A tyrosine on one strand of the target, a single-stranded DNA-binding protein from Caudoviricetes, was the most distinctive residue of the site. It lay next to a tryptophan, on a sheet that also presented phenylalanines and an aspartate to a 69-residue helical minibinder. No experimental data were used, so the structures and binding effects described here are all computational predictions.

Target sequence: MDVNRIEVEGNLTKDPELKTSKNGQSFAFITVCASYPKGKSPNVEWIPEFFDVTLFGADAEEICQYAKKGSRIWVSGMMRSTINQDTKVKYWSIIANNAHVLIKRGKKEASTAQQQPAPTVQQQIKQAQQAAAQAFNQPSPNDPDGLPF

Starting binder sequence: SMFYFALMSDAEFAEELKNMSAEEIRDLAREALRDMREYQAAGSPNAKPHYELYRRFFKRQRDRMKANQ

That tyrosine was Y91. In the starting model, the binder's first helix lay across target F27, F29 and Y91, its third reached K14, F50 and D52, and its fourth ran along T87, V89, Y91 and W92. Each variant was compared with the baseline, the best design up to that point.

The first variant was F3→W, in the binder's first helix, where the phenylalanine sat against target F29, D52, Y91 and S93. It was predicted to destabilize the complex, and the binder could no longer be placed reliably. The larger indole ring probably did not fit between those side chains.

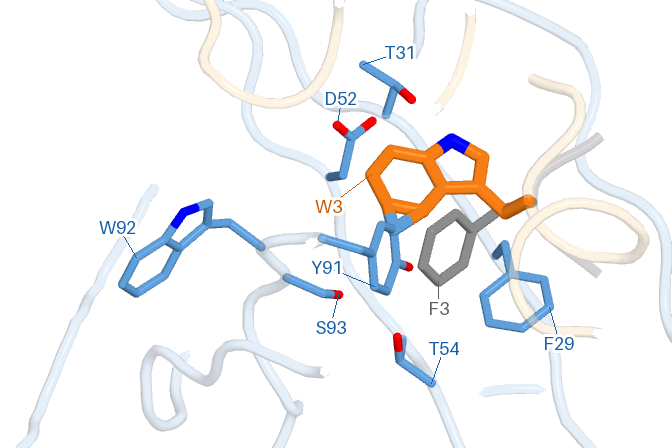
F3→W beside target F29, D52, Y91 and S93, with the old side chain gray, the new one orange and target residues blue. Dashes in these pictures mark polar contacts in a single prediction; the discussion ignores those that don't recur across predictions.

A47→L/K48→R altered the fourth helix, where A47 had no regular partner and K48 only grazed target V89. The pair was predicted to destabilize the complex severely. No trustworthy binding mode emerged, and the sparse original contacts did not explain the loss or single out either change.

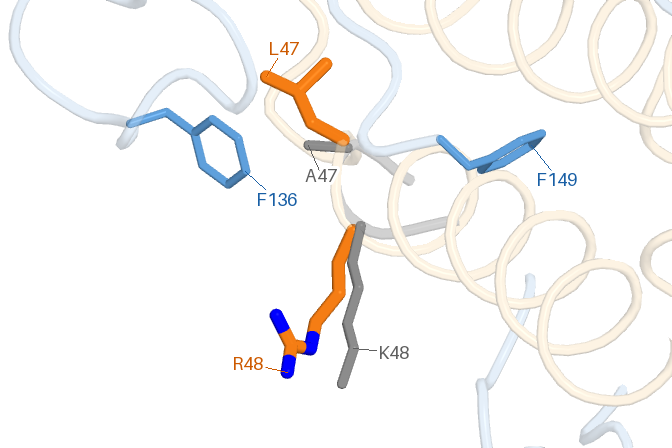
A47→L/K48→R with target F136 and F149.

Next came P49→A, which removed a fourth-helix proline resting on target V89 and Y91. Predicted stability was essentially unchanged. The alanine kept Y91 and let go of V89, suggesting that the proline ring was dispensable. The starting design remained the baseline.

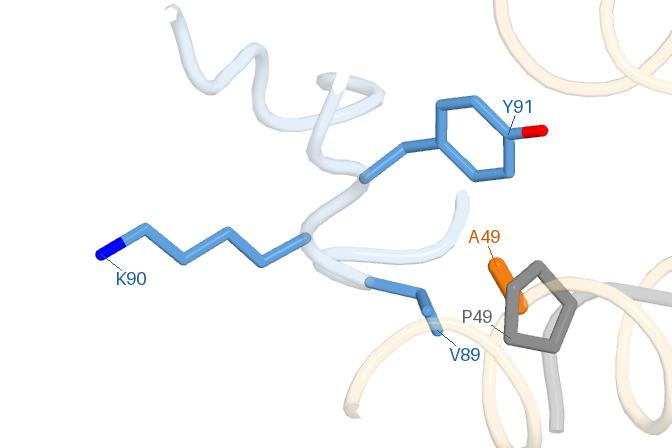
P49→A with target V89, K90 and Y91.

H50→Y replaced the neighbouring histidine, which only brushed target D52 and Y91. This was predicted neither to stabilize nor to destabilize the complex. The tyrosine hydrogen-bonded to D52 and leaned on Y91, and binder F3 reached target W92. However, binder N46 lost target Y91 and binder E52 lost target T87, so gains and losses may have cancelled.

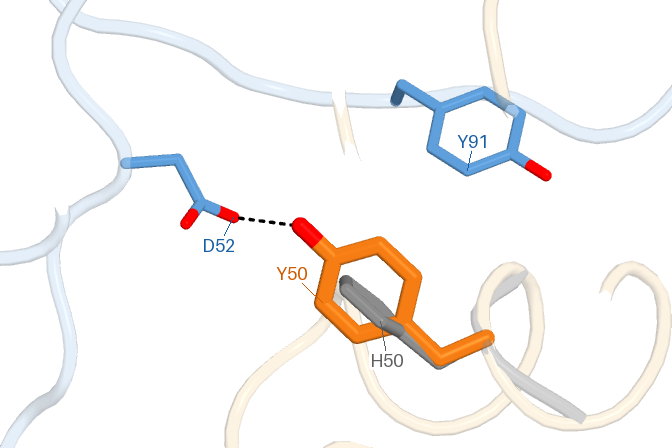
H50→Y with target D52 and Y91, the old binder superimposed on the new pose.

E31→S/K48→Y/P49→A combined the two positions near target V89 with a third-helix glutamate that formed a salt bridge to target K14. The complex was predicted to be about as stable as before. S31 had no lasting contact, Y48 settled against V89, and A49 again lay on Y91. Either the salt bridge was worth little or the new packing made up for it.

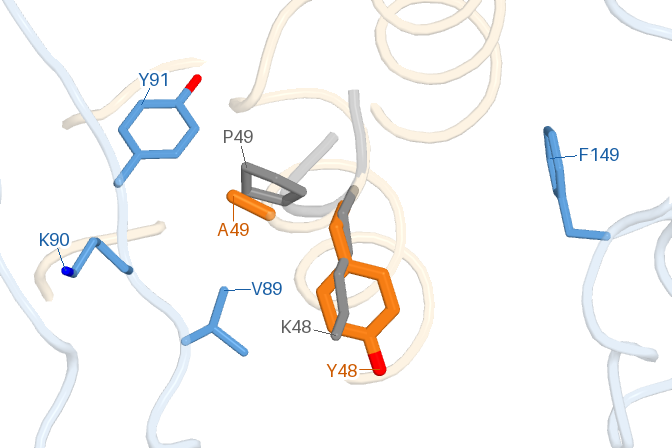
K48→Y and P49→A with target V89, K90, Y91 and F149.

In S9→Y/A41→I/Y54→K, the loop serine had been skimming target D86, the third-helix alanine touching A132, and the fourth-helix tyrosine just reaching D145. Together the changes were predicted to destabilize the complex, leaving the binder's position uncertain. Extra bulk at 9 or 41, or the loss of the ring at 54, could each have been responsible.

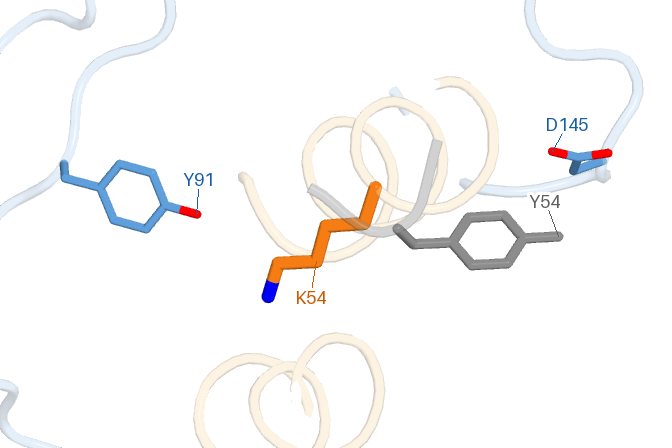
Y54→K with target Y91 and D145, the variant superimposed on the earlier pose.

R34→L/Y39→F/K48→V involved two marginal residues, R34 near target Q129 and K48 near V89, and one central one. Binder Y39, in the third helix, lay against target T31, F50 and D52 and hydrogen-bonded to the aspartate. This variant was predicted to destabilize the complex and gave no dependable pose. Phenylalanine lacks the hydroxyl that bonded to D52, which made it the natural suspect, although the change was not tested alone.

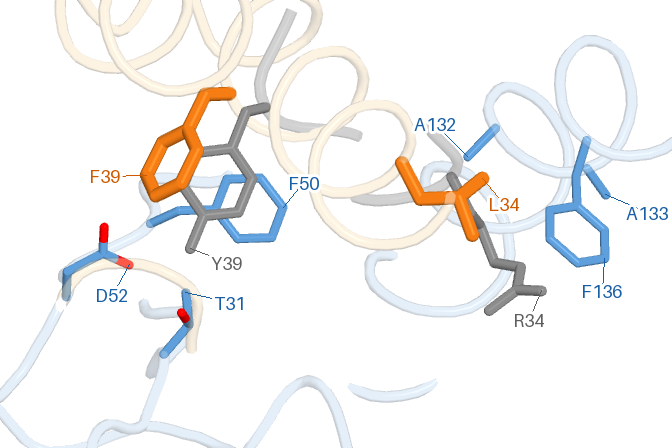
Y39→F and R34→L with target T31, F50, D52, A132 and F136.

L7→I/K48→E paired a first-helix leucine, which contacted target F29 and T82, with the lysine at the edge of V89. The combination was predicted to stabilize the complex and became the baseline. I7 kept F29 but exchanged T82 for Y91, while E48 came to rest on V89. Isoleucine branches close to the backbone and may have filled the space between the two aromatic rings better, though the glutamate could equally have contributed.

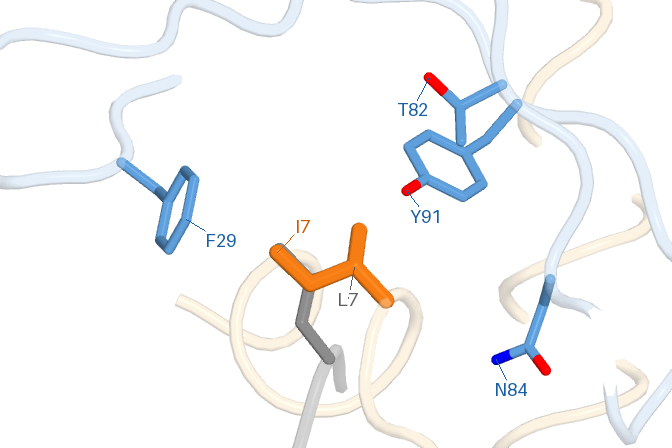
L7→I with target F29, T82, N84 and Y91.

E31→A/R37→A shortened two third-helix side chains, the glutamate paired with target K14 and an arginine lying on target A132 and F136. Predicted stability hardly moved, and the baseline was kept. The salt bridge disappeared and the binder shifted: A37 met target A128, binder R26, A29 and R30 gathered around F136, and binder A41 left target A131 and A132. The E31 salt bridge again looked expendable, and this part of the target seemed to accept several arrangements.

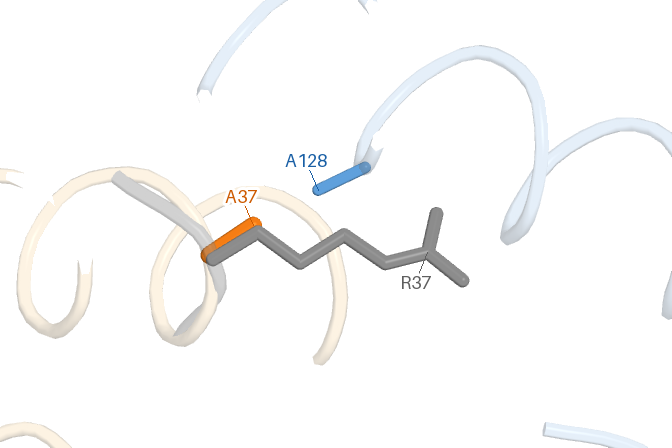
R37→A with target A128, the old binder superimposed on the new pose.

F3→M returned to the phenylalanine among target F29, D52, Y91 and S93. On its own, this change was predicted to stabilize the complex, and it was carried forward. Methionine retained F29, Y91 and S93 but no longer pressed on D52. Taken with the tryptophan result, this suggested a confined space where a slimmer hydrophobic chain could meet the rings without crowding the carboxylate.

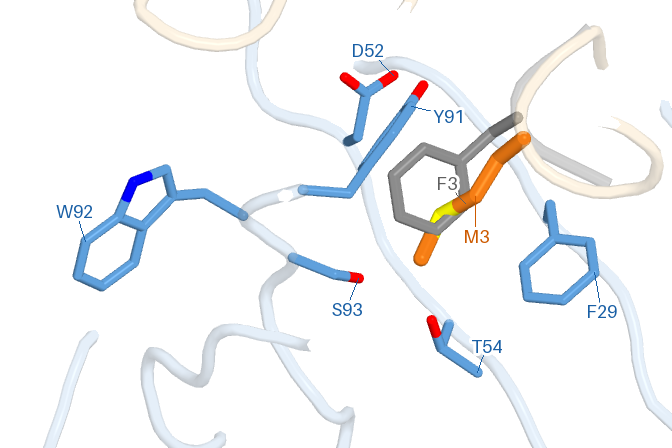
F3→M with target F29, D52, Y91, W92 and S93.

R37→F/R56→Y exchanged two arginines for aromatics, the first on target F136 and the second, in the fourth helix, on T87. A large destabilization of the complex was predicted, with no well-defined placement of the binder. The old contacts offered no clear reason. Since R37 had been removed harmlessly in another variant, the added rings or the loss of R56 seemed likelier causes than the missing charge at 37.

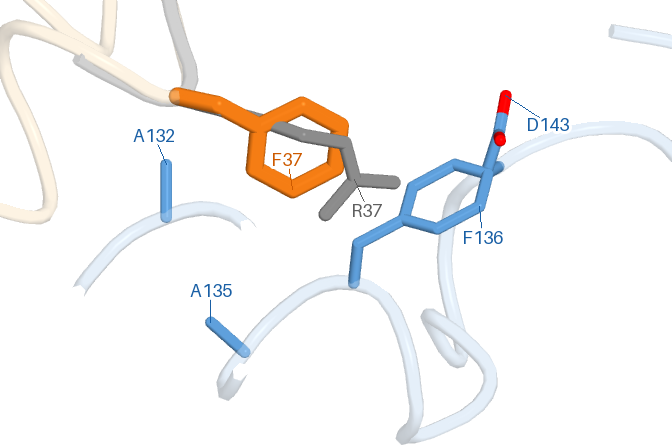
R37→F with target A132, A135, F136 and D143, the variant superimposed on the earlier pose.

E38→W/P45→W/N46→V spanned the third and fourth helices. Binder E38 hydrogen-bonded to target Q129 and P45 sat on W92, while N46 lay against Y91 and W92 and hydrogen-bonded to both D52 and the W92 backbone. The set was predicted to destabilize the complex strongly. In a shifted pose, W38 spread over target T13, F50, I125 and A128, and W45 stayed on W92. But V46 only brushed F50 and D52, and binder Y39 lost its hydrogen bonds to target T31 and D52. The added hydrophobic surface apparently could not repay the loss of this polar network.

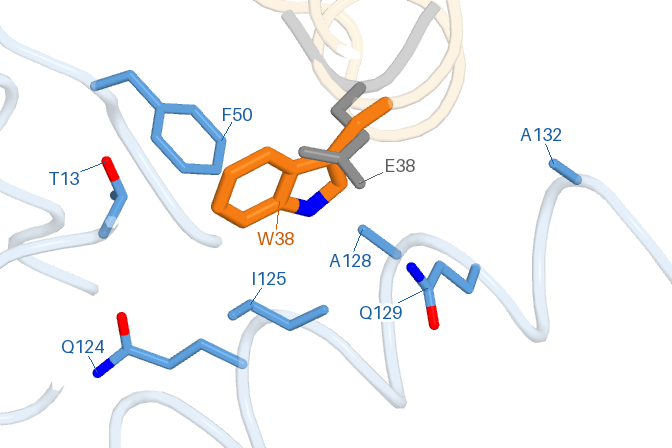
E38→W with target T13, F50, I125, A128 and Q129.

M3→I/A6→I/P49→A changed three binder residues that all touched target Y91. M3 also contacted F29 and S93, A6 made a backbone hydrogen bond to N84, and P49 reached V89. The trio was predicted to stabilize the complex and became the baseline. I3 held F29 and Y91, I6 preserved the alanine's interactions, and A49 made only glancing contact. The pose shifted, giving binder S1 a backbone hydrogen bond to target E17, while binder R37 left F136 and binder A41 replaced E38 at Q129. P49→A had been neutral alone, so the isoleucines were the likelier source of the gain, perhaps through closer packing around Y91.

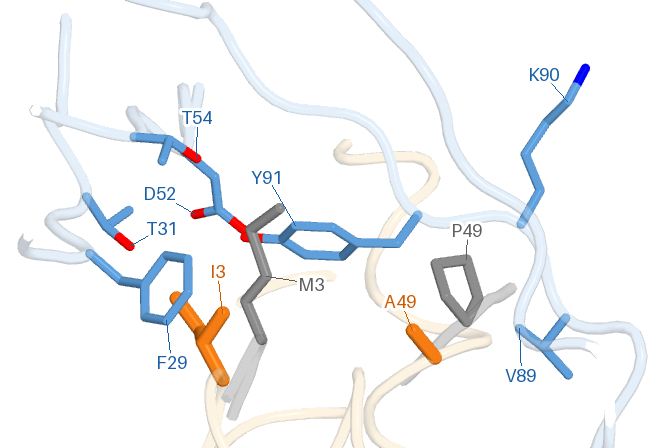
M3→I and P49→A with target F29, D52, V89 and Y91.

R34→I/G43→R/N46→I replaced two residues without steady target partners, one of them a loop glycine, along with the asparagine bonded to target D52 and the W92 backbone. The complex was predicted to be greatly destabilized, and no convincing pose was found. Like valine, isoleucine cannot make the amide's hydrogen bonds, so the result fitted a need for N46. Losing the glycine might also have strained the turn between helices.

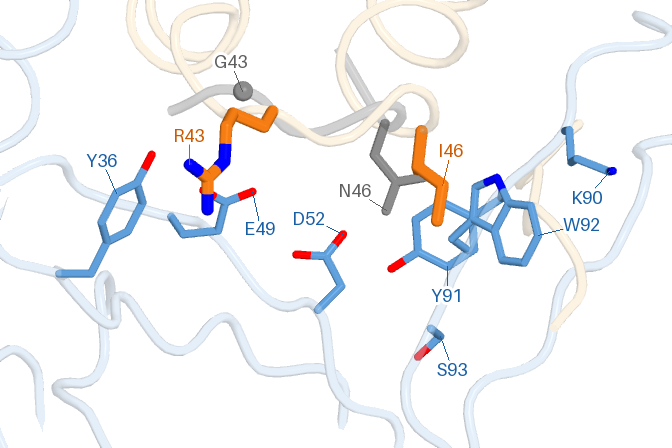
N46→I and G43→R with target D52, Y91 and W92, the variant superimposed on the earlier pose.

S1→G/I3→D/A22→D took in the serine whose backbone bonded to target E17, the isoleucine on F29 and Y91, and a third-helix alanine away from the interface. These changes were predicted to destabilize the complex. G1 lost the hydrogen bond, and D22 found no partner. D3 still touched both rings and even hydrogen-bonded to Y91, but it brought a negative charge close to target D52. That repulsion, in largely aromatic surroundings, probably outweighed the new bond.

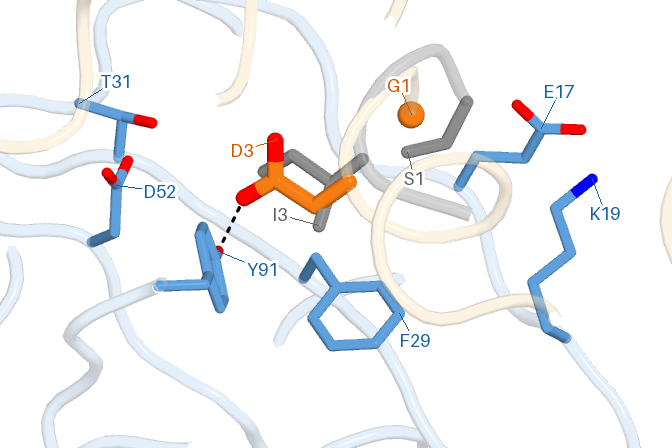
I3→D and S1→G with target E17, K19, F29, D52 and Y91.

E52→M changed a fourth-helix glutamate lying along target T87 and V89. It was predicted to leave the stability of the complex much as it was, and was not retained. Methionine made the same contacts, suggesting that the length of the side chain served here whether or not its tip was charged.

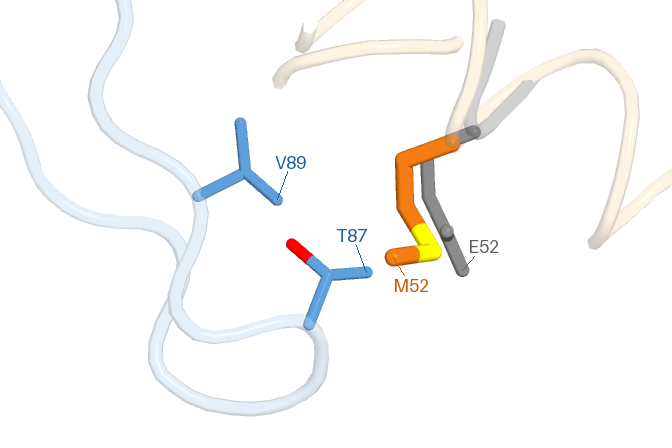
E52→M with target T87 and V89.

E38→D/E48→Y/E52→M replaced three binder glutamates: E38 on target F50 and I125, E48 on V89, and E52 on T87 and V89. The variant was predicted to stabilize the complex and was adopted. D38 kept only F50, M52 kept only V89, and Y48 had no persistent contact, while binder I7 gained a backbone hydrogen bond to target N84. These contacts explained little of the gain. Shedding negative charge near the target's acidic groups may have helped, but E52→M had done nothing alone, and the other two changes were not separated.

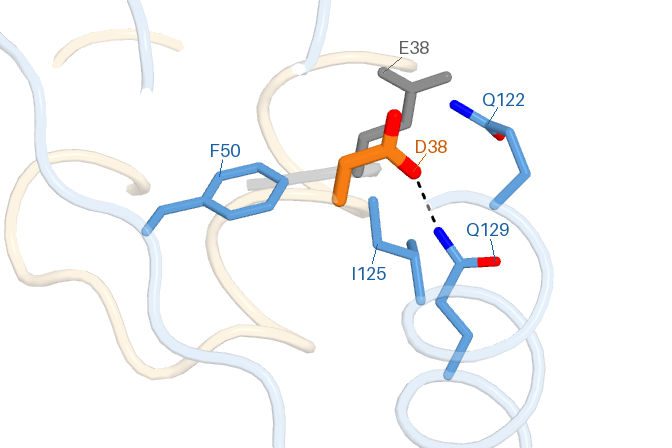
E38→D with target F50, Q122, I125 and Q129.

This was the best design overall, differing from the start by F3→I/A6→I/L7→I/E38→D/K48→Y/P49→A/E52→M. Its complex was predicted to be far more stable than the original, with a confidently modelled interface.

Final binder sequence: SMIYFIIMSDAEFAEELKNMSAEEIRDLAREALRDMRDYQAAGSPNAYAHYMLYRRFFKRQRDRMKANQ

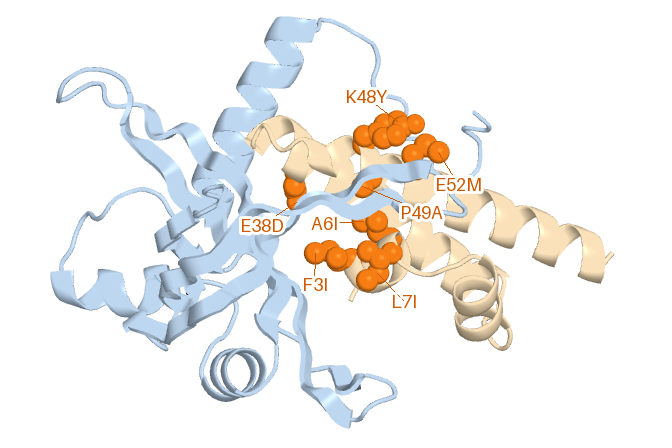
The final complex, with the target pale blue, the binder pale orange and side chains that differ from the start as orange spheres.

For this target, the predictions favored aliphatic side chains from the first helix against F29 and Y91, with isoleucines at binder positions 3, 6 and 7, and methionine also serving at 3. Binder Y4 covered target F27 and F29, and the backbone of binder residues 6 to 8 bonded to target N84. Beside this hydrophobic patch, the predictions favored polar partners for target D52: binder Y39, which also bonded to T31 and lay on F50, and binder N46, which also bonded to the W92 backbone. Every variant that replaced either was predicted to be less stable, though always in company with other changes.

The edges appeared more forgiving. Position 49 accepted alanine, position 52 accepted glutamate or methionine against target V89, and the salt bridge from binder E31 to target K14 seemed optional. Binder Y54 and F58 met the target's C-terminal tail around L147 in the final model, but their value was not tested separately. The predictions argued against tryptophan at position 3 and, less directly, against an acid there or hydrophobic replacements that strip target D52 of its hydrogen bonds.